Designing an antibody against a HigA-family antidote protein

The target is a HigA-family addiction module antidote protein from Sutterellaceae, or possibly one domain of it. The site considered here spans several helices and their neighbouring loops.

Target sequence: MKVKPIPEKTALPPGSMIGEMLAMQQISLSRFASALEMTETDAESLLAGSLPLTDAIAKKLETLLDLPAHFWLGLEASYRSDLKK

Starting antibody Fv: VH: EVQLQESGPSLVKPSQTLSLTCSVTGDSRTIDFWSWIRKFPGNKLEYMGYILGSGFTDYHPSLKSRISITRDTSKNQHYLQLSSVTTEDTATYYCANLLQFYWGEGTLVTVSA VL: DIVLTQSPATLSVTPGDSVSLSCRASQSIDRYLHWYQQKSHESPRLLIKYISELQSGIPSRFSGSGSGTDFTLSINSVETEDFGMYFCQQSYSWHFTFGGGTKLEIK

Everything said here about structures and binding comes from computation, with nothing measured. H: and L: mark the antibody's heavy and light chains, each numbered sequentially; unprefixed residues belong to the target. Each mutant is built on and compared with the baseline, the best design so far. The starting antibody has no reliably predicted binding position.

1. What does L:Tyr32→Arg do in CDR-L1? Result: It is predicted to be harmful. An aromatic ring gives way to a flexible positive side chain, but neither design docks convincingly, so contacts cannot explain the difference.

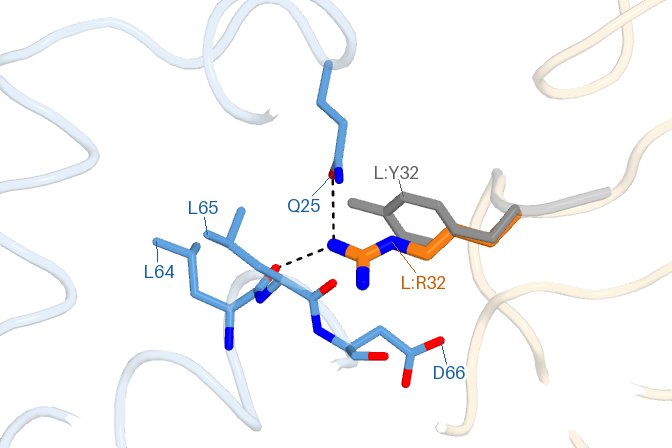
L:Tyr32→Arg near Leu65 and Asp66, with the old binder overlaid on the new pose, the old side chain gray, the new one orange and target residues blue. Here and below, any dashes link polar atoms that lie close in one sampled model; the text counts only contacts that most of the models share.

2. How does H:Thr30→Lys/H:Phe33→Leu/H:Gly53→Tyr/H:Leu99→Lys fare? Result: The set is predicted to destabilize the complex. It alters every heavy-chain CDR and adds positive charge, but placement remains uncertain and no individual substitution can be blamed.

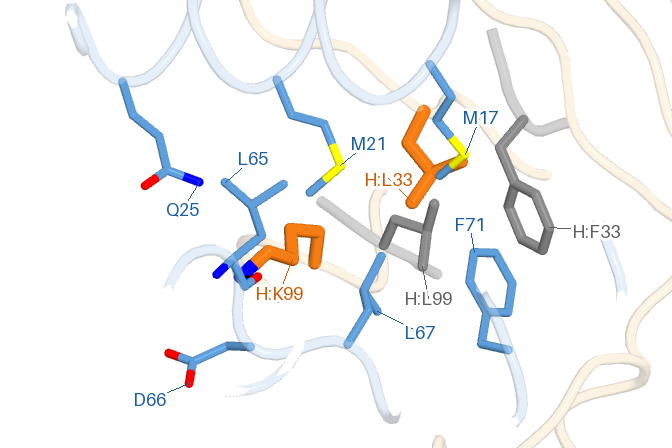
H:Leu99→Lys and H:Phe33→Leu, shown with Met17, Met21, Leu67 and Phe71.

3. What follows from H:Asp32→Gly in CDR-H1? Result: This substitution is predicted to stabilize the complex greatly, and becomes the baseline. A credible pose emerges, with H:Gly32 grazing Glu20 and Met24. Removing a carboxylate plausibly relieves repulsion from Glu20, and glycine may also let the loop approach more closely.

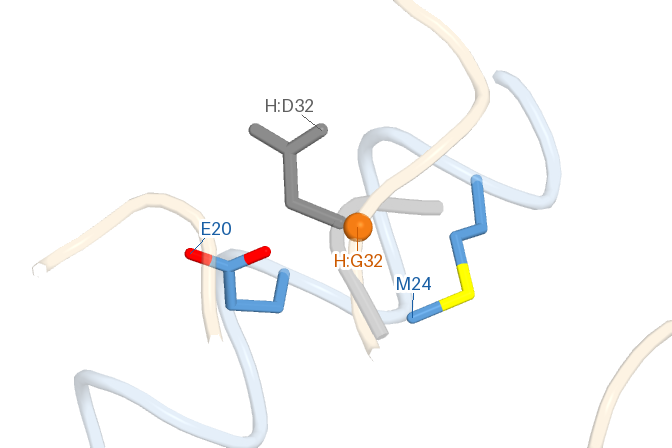
H:Asp32→Gly with Glu20 and Met24, the old binder overlaid on the new pose.

4. What is the effect of H:Leu52→Ser in CDR-H2? Result: It is predicted to be very harmful. Leucine rests against Glu20, which serine scarcely reaches. The antibody shifts, bringing L:Trp94 against Leu75 but breaking hydrogen bonds from H:Gln100 to Met24 and L:Tyr92 to His70. The position seems to need some nonpolar bulk.

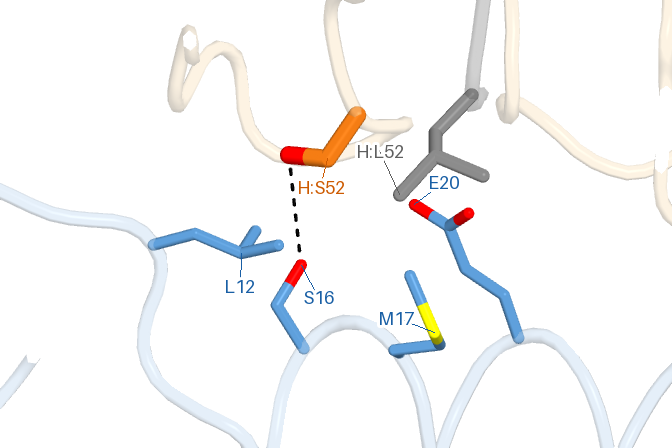
H:Leu52→Ser, shown with Leu12, Ser16, Met17 and Glu20.

5. How does H:Asp27→Ser/H:Leu52→Trp/L:Arg31→Lys/L:Tyr32→Leu compare? Result: Strong destabilization is predicted. The antibody docks differently, with H:Trp52 against Leu12, Ser16 and Met17. The salt bridge from L:Arg31 to Asp66 disappears, as does the hydrogen bond from L:Tyr32 to Glu62; L:Leu32 lies on His70, Phe71 and Gly74 instead. Losing these polar anchors may be costly, though the bulky tryptophan could contribute. Neither residue at H:27 makes a lasting contact.

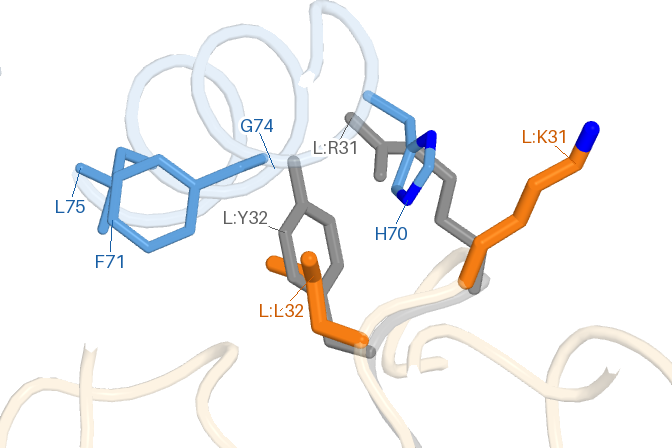
L:Tyr32→Leu and L:Arg31→Lys with His70, Phe71, Gly74 and Leu75, the old binder overlaid on the new pose.

6. What happens with H:Thr57→Ser/L:Trp94→Gln? Result: The pair is predicted to be helpful and is carried forward. In CDR-L3, tryptophan only brushes Phe71, whereas glutamine lies along Phe71, Gly74 and Leu75 and hydrogen-bonds to Ser78. H:Ser57 newly skims Thr10 and Leu12. The pose adjusts, bringing H:Tyr50 onto Leu12 while H:Leu99 leaves Met21 and Leu67. Glutamine's slim stem and polar tip offer a likely explanation, but neither substitution is tested alone.

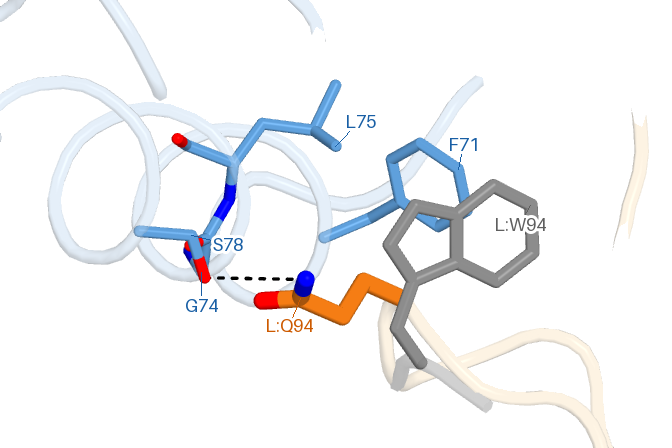
L:Trp94→Gln with Phe71, Gly74, Leu75 and Ser78, the old binder overlaid on the new pose.

7. What does L:Tyr92→Thr/L:Gln94→Phe do to the complex? Result: It is predicted to destabilize it severely. L:Tyr92 covers Pro68 and His70 and makes a backbone hydrogen bond with Phe71; threonine keeps only glancing contact. L:Phe94 still meets Phe71 and Leu75 but cannot hydrogen-bond to Ser78. The pose shifts, and either loss could matter.

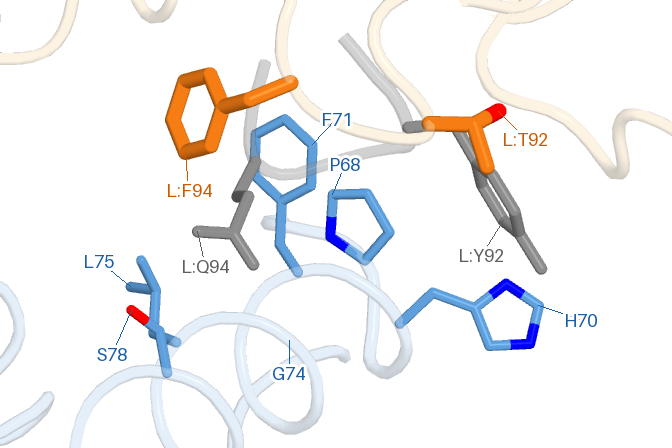
L:Gln94→Phe and L:Tyr92→Thr, shown with Pro68, His70, Phe71, Leu75 and Ser78.

8. How does L:Tyr32→Leu/L:Tyr50→Lys perform? Result: This mutant is predicted to be very harmful. In CDR-L2, lysine turns a faint contact with Asp66 into a salt bridge. However, L:Leu32 retains Pro68 while losing tyrosine's packing and hydrogen bond with Glu62, and the antibody shifts. A new charge pair evidently does not guarantee a better interface.

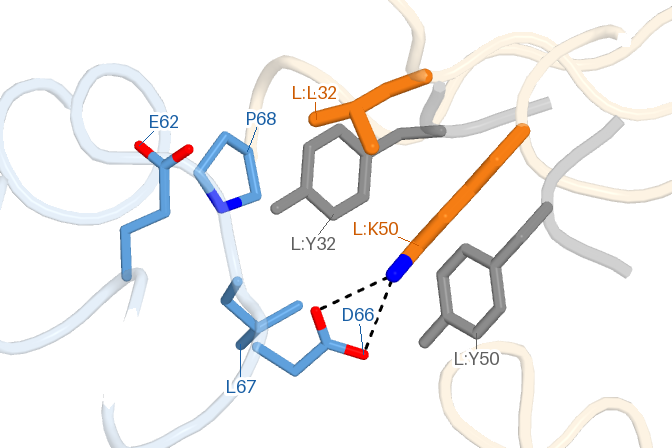
L:Tyr32→Leu and L:Tyr50→Lys, shown with Glu62, Asp66, Leu67 and Pro68.

9. What comes of H:Phe56→Glu in CDR-H2? Result: The substitution is predicted to be harmless, with no clear gain, so the baseline stays. Packing on Leu12 and Pro13 is exchanged for a hydrogen bond to Ser16. Elsewhere, H:Gln100 gains contact with Met24 while H:Arg29 and H:Ile31 lose theirs. These changes appear to cancel.

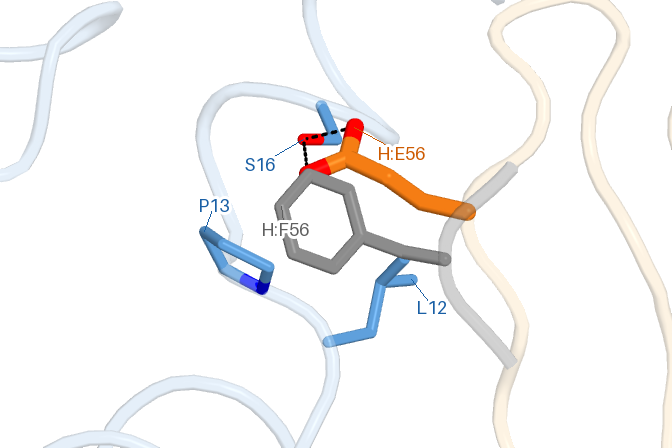
H:Phe56→Glu, shown with Leu12, Pro13 and Ser16.

10. What is the outcome of H:Gly32→Asp/H:Leu52→Phe/L:Gln94→Pro/L:Phe96→Val? Result: Together they are predicted to destabilize the complex greatly. H:Asp32 keeps the backbone hydrogen bond to Glu20 but brings like charges together. In a shifted pose, H:Phe52 trades Ser16 and Glu20 for Pro13 and Pro14. L:Pro94 loses Gly74, Leu75 and Ser78, and L:Val96 no longer reaches Phe71. Any of these could contribute.

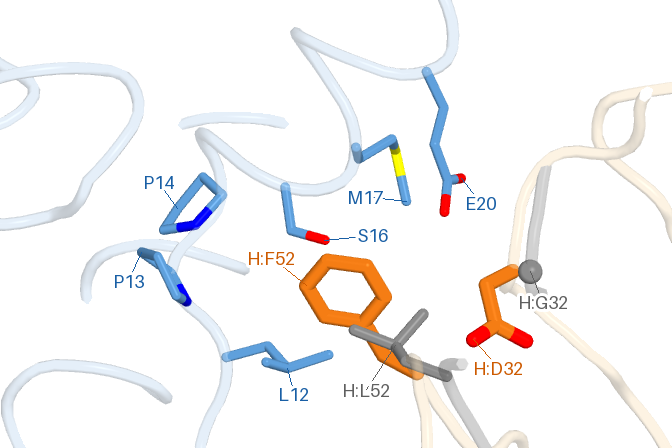
H:Leu52→Phe and H:Gly32→Asp with Leu12, Pro13, Met17 and Glu20, the old binder overlaid on the new pose.

11. Where does H:Leu52→Val/H:Phe56→Glu/H:Asp58→Asn/L:Phe96→Trp lead? Result: This combination is predicted to stabilize the complex and becomes the baseline. H:Val52 gives up Met17 but keeps Leu12, Ser16 and Glu20. H:Glu56 now hydrogen-bonds to Ser16 while preserving the packing on Leu12 and Pro13. H:Asn58 and L:Trp96 maintain their predecessors' contacts with Leu12 and Phe71, respectively. New hydrogen bonds link H:Ser54 to Ser16 and the H:Phe33 backbone to Glu20. Compact valine may let the loops settle closer, but the credit belongs to the set.

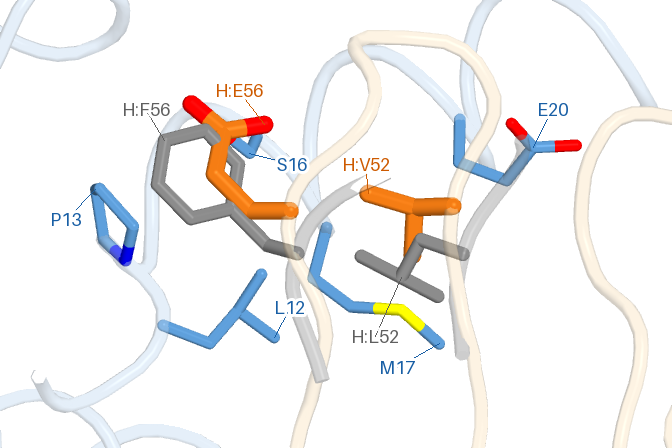
H:Leu52→Val and H:Phe56→Glu, shown with Leu12, Pro13, Ser16 and Glu20.

12. How does L:Tyr92→His fare in CDR-L3? Result: It is predicted to leave stability essentially unchanged and is not adopted. Histidine loses Pro68 but keeps the packing on His70 and the backbone hydrogen bond with Phe71. A smaller ring apparently suffices.

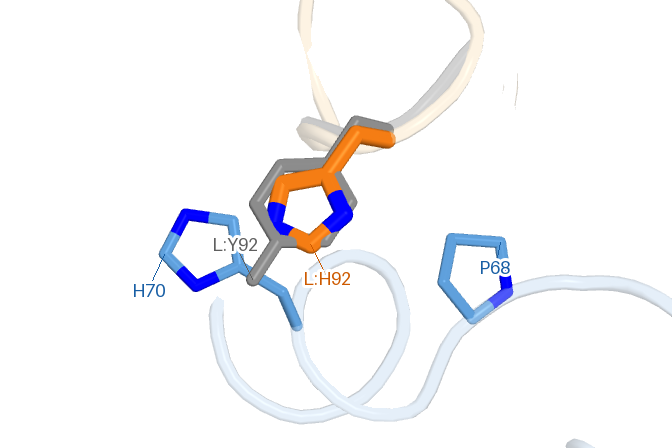
L:Tyr92→His, shown with Pro68 and His70.

13. What does H:Phe33→Tyr/L:Ser91→Phe bring? Result: The pair is predicted to be harmless without improving on the baseline, which stands. H:Tyr33 still lies against Met17 and Glu20 but lacks the backbone hydrogen bond. Where L:Ser91 grazes Pro68, phenylalanine reaches Leu67. The added packing may offset the loss.

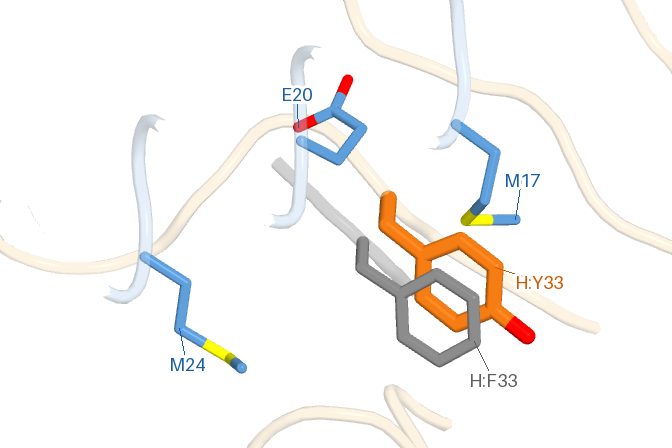
H:Phe33→Tyr, shown with Met17, Glu20 and Met24.

14. What follows from H:Glu56→Gly/H:Tyr59→Lys/L:Tyr32→Ala/L:Tyr92→Ser? Result: The set is predicted to be severely harmful. No dependable pose remains. It removes the side chain bonded to Ser16 and the rings resting on Lys9, on Glu62, Leu67 and Pro68, and on His70. Stripping both chains at once probably leaves too little to orient the antibody.

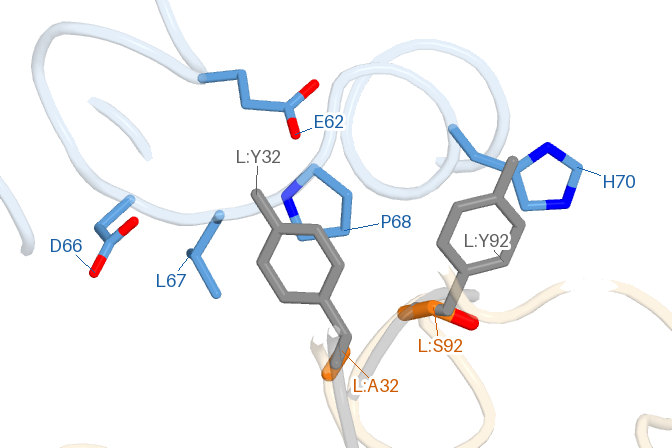
L:Tyr32→Ala and L:Tyr92→Ser with Glu62, Leu67, Pro68 and His70, the mutant overlaid on the baseline pose.

15. How does H:Gly32→Asp/H:Gly53→Ser/H:Glu56→Arg/L:Ser91→Val compare? Result: A large destabilization is predicted. H:Ser53 adds a hydrogen bond to Glu20, but H:Asp32 and H:Phe33 lose their backbone bonds to it. H:Arg56 keeps Leu12 and Pro13 without bonding to Ser16, and L:Val91, like serine, makes only light contact. The result fits aspartate being unwelcome near Glu20, without isolating it.

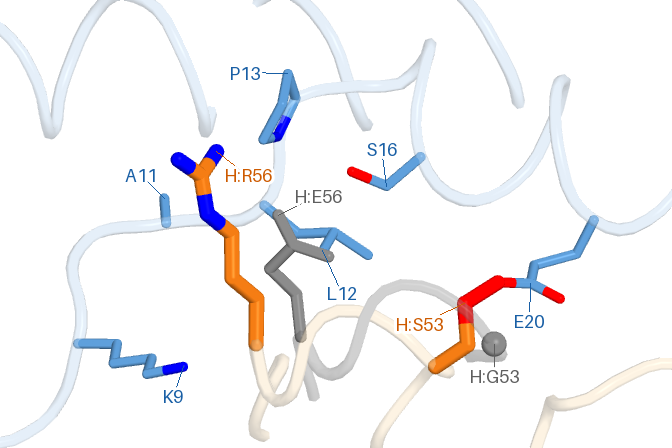
H:Glu56→Arg and H:Gly53→Ser, shown with Leu12, Pro13, Ser16 and Glu20.

The best design is mutant 11, which also carries the substitutions of mutants 3 and 6. It has a confidently modelled interface and is predicted to be far more stable in complex than the start.

Final sequence: VH: EVQLQESGPSLVKPSQTLSLTCSVTGDSRTIGFWSWIRKFPGNKLEYMGYIVGSGESNYHPSLKSRISITRDTSKNQHYLQLSSVTTEDTATYYCANLLQFYWGEGTLVTVSA VL: DIVLTQSPATLSVTPGDSVSLSCRASQSIDRYLHWYQQKSHESPRLLIKYISELQSGIPSRFSGSGSGTDFTLSINSVETEDFGMYFCQQSYSQHWTFGGGTKLEIK

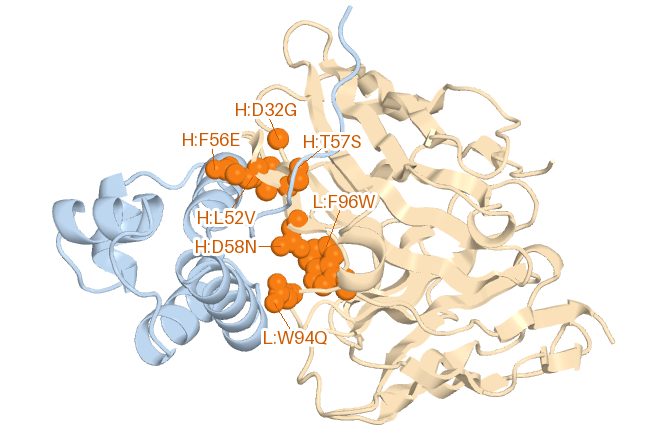
The final complex, with the target pale blue, the antibody pale orange and side chains differing from the start as orange spheres.

On the heavy chain, the predictions favor glycine at H:32, with backbone hydrogen bonds to Glu20 from H:32, H:33 and H:53. They favor a medium-sized aliphatic residue at H:52 and an aromatic at H:33. Polar side chains at H:54 and H:56 engage Ser16, although phenylalanine also serves at H:56. H:Leu99 covers Met21, Met24 and Leu67, and framework H:Lys64 pairs with Asp82.

On the light chain, the favored designs have L:Arg31 opposite Asp66, L:Tyr32 bonded to Glu62, tyrosine or histidine at L:92 against His70, glutamine at L:94 reaching Ser78, and an aromatic at L:96 against Phe71.

The clearest things to avoid, according to the predictions, are aspartate at H:32 and serine at H:52. Large aromatics at H:52, small residues at L:92 and replacements for L:Tyr32 or L:Gln94 also fare poorly, though that evidence comes mostly from combined substitutions.